Reshaping a minibinder for a Spirochaetia response regulator

The target was a two-component system response regulator from Spirochaetia, or possibly one domain of it: MHQILIVEDDRINSLVLQRFLDSDYSFDVAYSGHQALEYLERKKYDLVLMDINLGDPSLDGVEVLRRYQKTAKNQNTPSIAVTAYAMMGDREKLLAHGFLEYLTKPVDREVLRQNMERILSNPPH

The starting design was a 74-residue minibinder: MSSERTEDEREFMKELRKIYEELKNGKKIDEEKKKKLIRQLEMLRDVYENGPGYDEEDKEYAEIIQEIIKLLRQ

Structure prediction before any mutation:
Amino acid sequence: MHQILIVEDDRINSLVLQRFLDSDYSFDVAYSGHQALEYLERKKYDLVLMDINLGDPSLDGVEVLRRYQKTAKNQNTPSIAVTAYAMMGDREKLLAHGFLEYLTKPVDREVLRQNMERILSNPPH
Amino acid sequence: MSSERTEDEREFMKELRKIYEELKNGKKIDEEKKKKLIRQLEMLRDVYENGPGYDEEDKEYAEIIQEIIKLLRQ
Repeated sequence: MHQILIVEDDRINSLVLQRFLDSDYSFDVAYSGHQALEYLERKKYDLVLMDINLGDPSLDGVEVLRRYQKTAKNQNTPSIAVTAYAMMGDREKLLAHGFLEYLTKPVDREVLRQNMERILSNPPH
Repeated sequence: MSSERTEDEREFMKELRKIYEELKNGKKIDEEKKKKLIRQLEMLRDVYENGPGYDEEDKEYAEIIQEIIKLLRQ
């Protein structure tokens, strides 16, 4: 069973994502960038679902990705960005930072699961 | 983590019951935050109502959420 890390500081958004994953995945939930980095230091994940805005301007989802990619356990672990940002160029910027894909809020269950299945079936490394 | 309740989920429902009581007692919420909260709660309610294995606890959660939405809209 694939191991997923959900990084999301909003409790409602987190519960929605947890229910979208249901029993098909094993997952942990980090409610801050700092908690996410603690999990990523201690455990190997197959995929990270990363909210970009984590309520801390000094440690957003882009910075969390940058830091965990320097760890031995998770340097190659893919991330899907989850964002409220839908402005022109946001997708290209997030992919340039190393996210494999991005999803806009509100998250669609089928779109999320299709992207997860695609990435987990064809891991980039 | 199947369809069983997580500790996070149970803790959040305790928080929702507290929010419900605060709204009944006249707590005000900023209009933009209120709109966002309503959209999030509608999504969560739908997730509970339409999820696989819908049980009595899911129904209770959806009902509490619906009551909060009603209070926010008045």

The site centered on a target helix, where I12, L15, V16 and F20 formed a hydrophobic patch flanked by R11 and R19. The binder laid its first two helices over this patch and met both arginines with acidic side chains. All structures and binding effects described here were computed, and none was measured.

1. M1→S at the binder's tip and E9→P in helix 1 were together predicted to stabilize the complex. Serine gave up only a glancing contact with target S23. Proline stayed against target L15 but lost the glutamate's salt bridge to target R19, which now hydrogen-bonded to the backbone of binder P52. Binder R5 also left the like charge of that arginine and settled on target F27. Both swaps entered the working design.

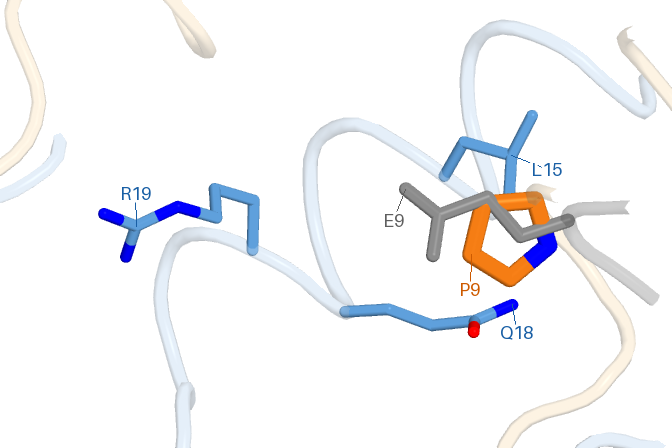
E9→P beside target L15, Q18 and R19, with the old side chain in gray, the new one in orange and target residues in blue. Each close-up shows one of several predicted models, with close polar atoms joined by dashes; the text counts only contacts that most of the models share.

2. The predicted effect of V47→A in helix 2, with G51→N in the following loop, was strongly negative. Valine had covered target V16, R19 and F20, whereas alanine no longer reached V16. The asparagine leaned on target R19, and the binder shifted. Thinner hydrophobic coverage is a plausible cause, though neither swap was tested alone.

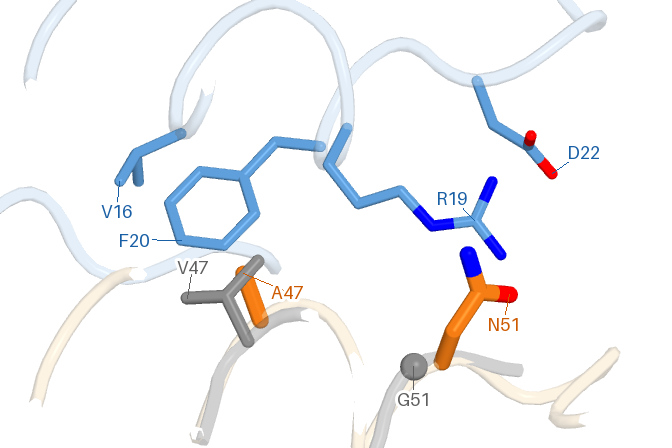
V47→A and G51→N with target V16, R19, F20 and D22.

3. With R5→V and D8→N in helix 1, the binder was predicted to bind much more weakly. Position 5 left target F27 and only grazed target V29. The aspartate had hydrogen-bonded to target Q18 and Y31, with a backbone hydrogen bond to target R11, but asparagine held no lasting contact.

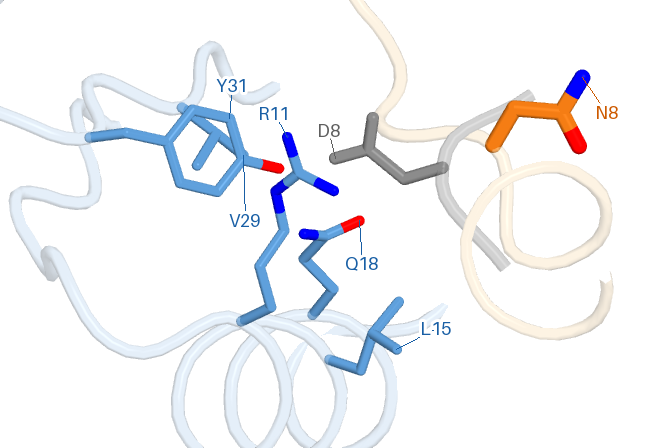
D8→N among target R11, L15, Q18, V29 and Y31.

4. The calculation strongly disfavored L44→F in helix 2 combined with G53→V in the loop. The leucine had sat in the middle of the patch, on target I12, L15 and V16, while the glycine brushed target R19. This variant could not be placed reliably, so its contacts are unknown. The ring may have been too bulky, or valine may have strained the loop.

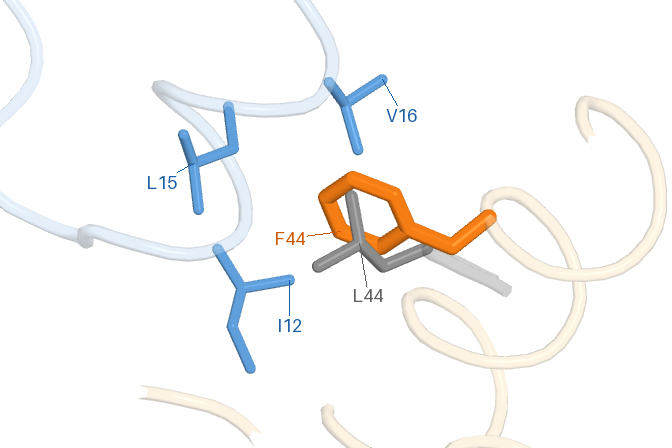
L44→F with target I12, L15 and V16.

5. R5→S alone, in helix 1, was far inferior by the score. Arginine had rested on target F27, while serine merely skimmed target D28. The binder moved, and its D8 lost the hydrogen bonds to target Q18 and Y31, suggesting that arginine helped position this end of the helix.

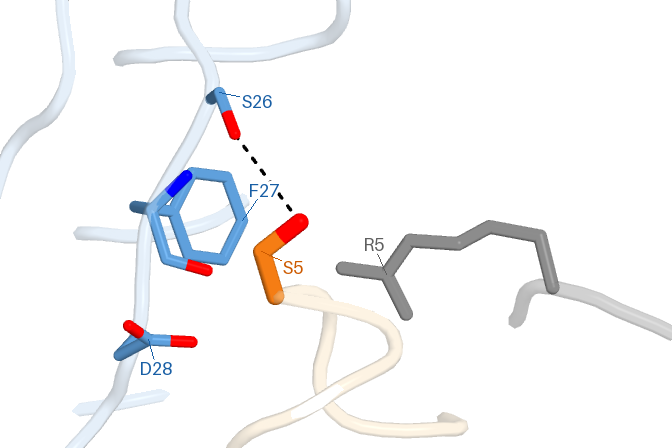
R5→S near target S26, F27 and D28, with the old binder laid onto the new pose.

6. Y48→F in helix 2 removed a hydroxyl group and was predicted to destabilize the complex greatly. Either ring lay against target R19, but the binder's placement changed. Its D8 let go of target Q18 and Y31, and binder E7 took up Y31 instead. The hydroxyl may have mattered indirectly, since the ring's own contacts did not explain the drop.

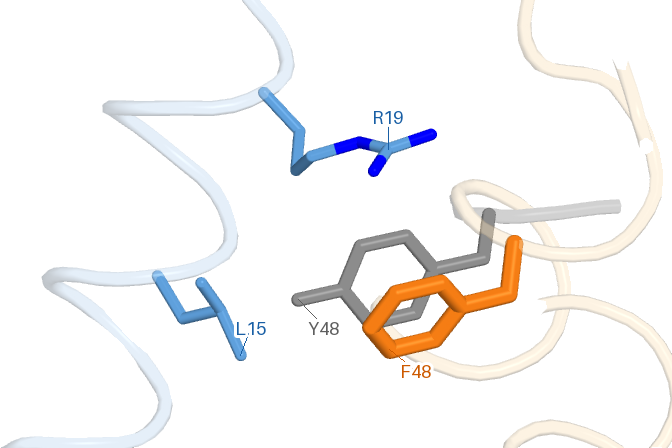
Y48→F next to target L15 and R19.

7. Pairing L37→I with L41→M in helix 2 had a large negative predicted effect. Binder L41 had pressed against target I12, which binder L37 only just reached. No trustworthy arrangement emerged for the variant. Both swaps preserved hydrophobicity, so side-chain shape probably mattered at one or both positions.

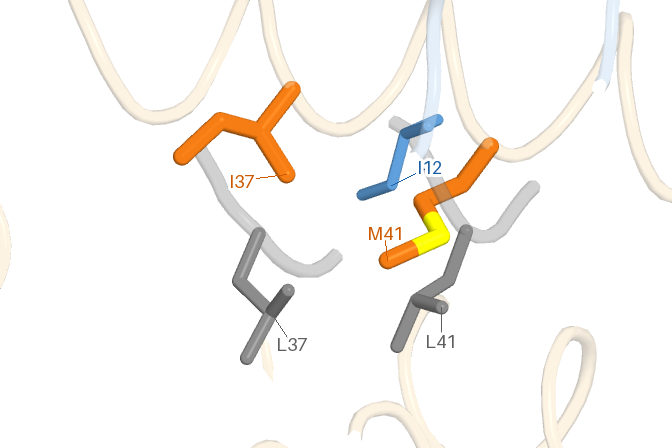
L41→M and L37→I around target I12.

8. A variant carrying E15→D in helix 1 was predicted to bind more tightly. Both acids formed a salt bridge with target R11, so the contacts offered no clear reason. Aspartate is one methylene shorter and may have held the pair with less flexibility to lose. The swap joined S1 and P9 in the working design.

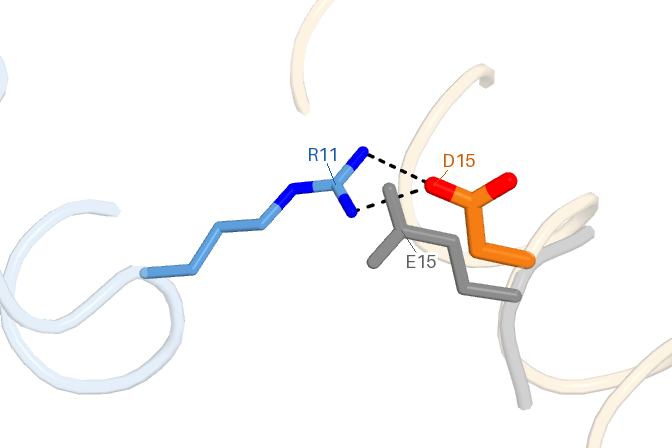
E15→D facing target R11.

9. P9→E restored the original helix 1 residue and was strongly disfavored by the calculation. The salt bridge to target R19 returned, but packing against target L15 disappeared, as did the backbone hydrogen bond between binder P52 and target R19. Because binder S1 stayed, this comparison isolated the value of proline, which outweighed an attractive charge pair.

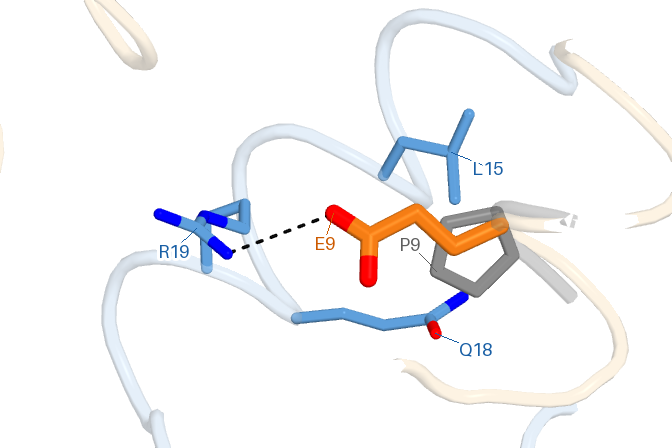
P9→E with target L15, Q18 and R19.

10. Much weaker binding was predicted for K28→E in a loop together with Y48→F in helix 2. Position 28 had no persistent target contact with either charge. Phenylalanine remained on target R19, but the binder again shifted and its D8 lost its partners. That echo of Y48→F alone suggests the same cause.

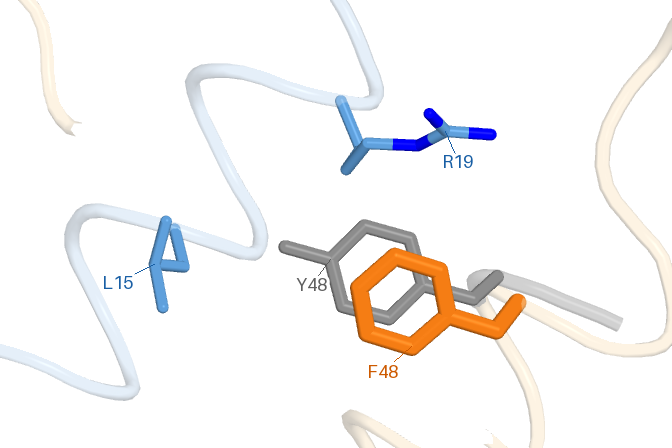
Y48→F alongside target L15 and R19.

11. D8→N and P9→E, neighbors in helix 1, were jointly inferior by the score. Asparagine kept the hydrogen bond to target Q18 but not to Y31, and glutamate again traded target L15 for R19. Binder P52 lost its hold on target R19 and R109. The penalty was smaller than for P9→E alone, for reasons the contacts left unclear.

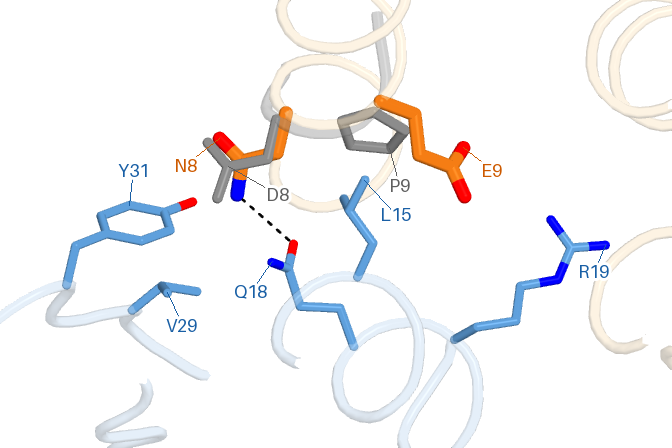
D8→N and P9→E with target L15, Q18, R19, V29 and Y31.

12. K70→D reversed a charge in helix 3 and was predicted to destabilize the complex. Neither residue engaged the target steadily. Elsewhere, binder D8 lost target Q18 and Y31, while binder E7 gained a salt bridge to target R11. How a remote swap produced these changes was not apparent.

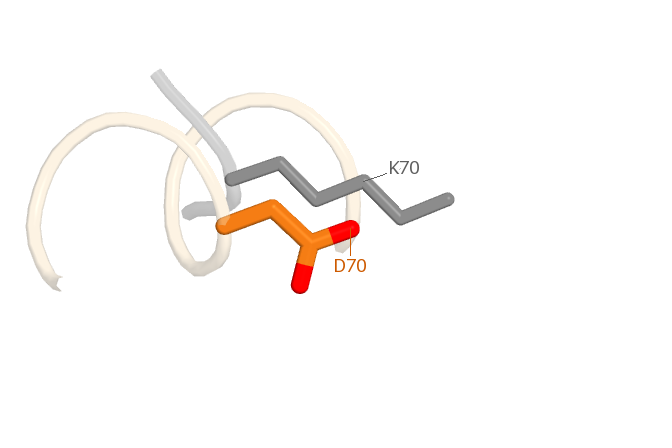
K70→D, with no target residue close enough to draw.

13. For S3→E and E4→I, at the start of helix 1, the predicted effect was sharply negative. Neither position had held a regular contact before. Isoleucine now lay against target Y39 and made a backbone hydrogen bond to it, but the binder moved and its D8 parted from target Q18 and Y31. The new contact may have drawn the helix out of a better position.

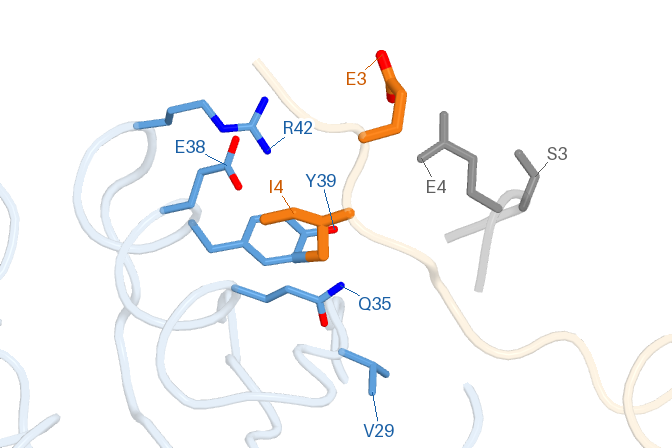
E4→I and S3→E near target V29, Q35, E38, Y39 and R42, with the old binder laid onto the new pose.

14. R5→Q in helix 1 gave a binder predicted to bind far more weakly. In the working design at this stage, arginine had no stable target contact, and glutamine made none either. Yet binder D8 lost its hydrogen bonds, as it had with serine at position 5. Arginine's role therefore seemed indirect, perhaps steadying the aspartate a helical turn away.

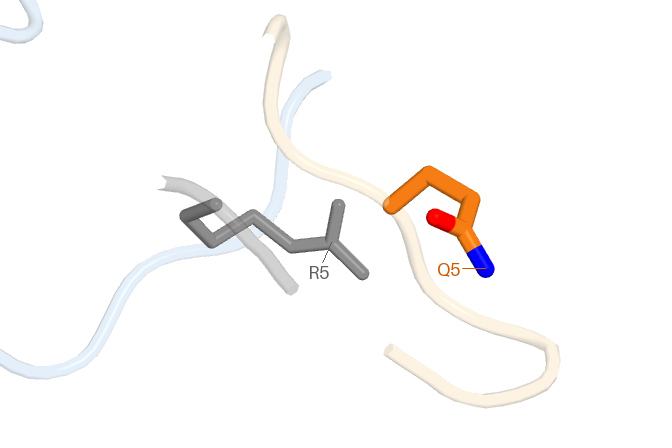
R5→Q, with the old binder laid onto the new pose and no target residue near enough to show.

15. P9→I with D15→P, both in helix 1, was heavily disfavored by the calculation. Isoleucine did not keep proline's contact with target L15. The new proline touched target R11 but could not replace the salt bridge, and the binder shifted. Proline this deep in a helix may also have distorted the backbone, though the two effects were not separated.

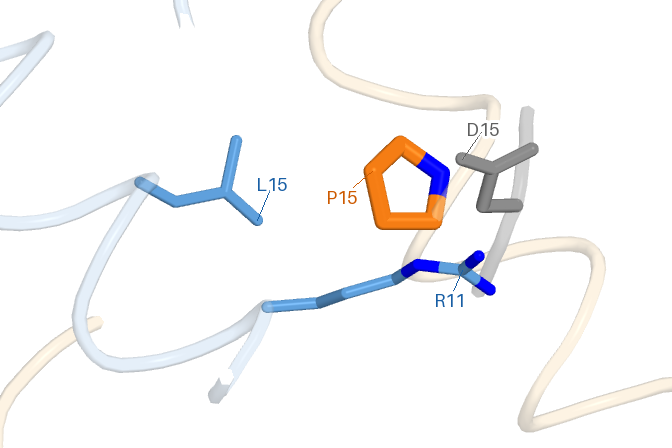
D15→P near target R11 and L15, with the old binder laid onto the new pose.

16. On its own, D8→N in helix 1 had a negative predicted effect. Aspartate had hydrogen-bonded to target Q18 and Y31, while asparagine found no consistent partner. The two are nearly the same size, so the charged carboxylate was probably the better acceptor here. No variant with this asparagine kept the bond to target Y31.

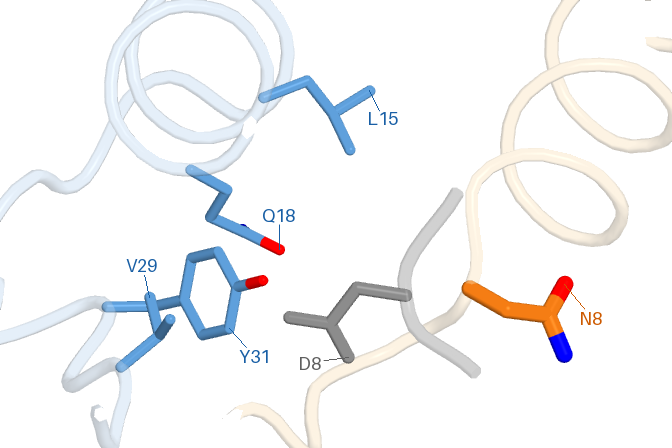
D8→N with target L15, Q18, V29 and Y31.

The best design was variant 8, carrying M1→S, E9→P and E15→D. It was far superior to the start by the score, and its interface was predicted with confidence.

Final sequence: SSSERTEDPREFMKDLRKIYEELKNGKKIDEEKKKKLIRQLEMLRDVYENGPGYDEEDKEYAEIIQEIIKLLRQ

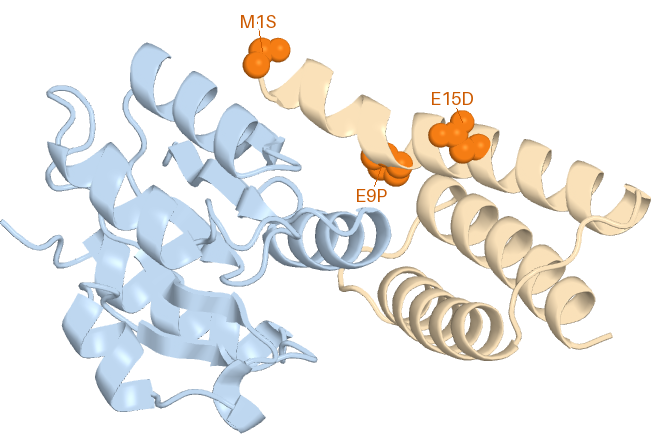
The final complex, with the target in pale blue, the binder in pale orange and side chains that differ from the start as orange spheres.

The predictions favored a close hydrophobic fit over target I12, L15, V16 and F20, supplied by binder P9, F12, L41, M43, L44 and V47. Proline was preferred to glutamate at position 9. Paired swaps that shrank V47, enlarged L44 or reshaped L41 all fared badly, which argues for keeping valine and leucine there. Binder F12 and M43 were never varied.

Around that core, the favored design used short acids: binder D8 for target Q18 and Y31, and binder D15 for target R11. Binder Q40 hydrogen-bonded to target D10, while binder Y48, the P52 backbone and D58 surrounded target R19. The predictions discouraged neutralizing binder D8, replacing R5 or removing the hydroxyl of Y48. New contacts at the rim repeatedly failed to compensate when binder D8 lost its hydrogen bonds, so those bonds are worth checking after any swap, however distant.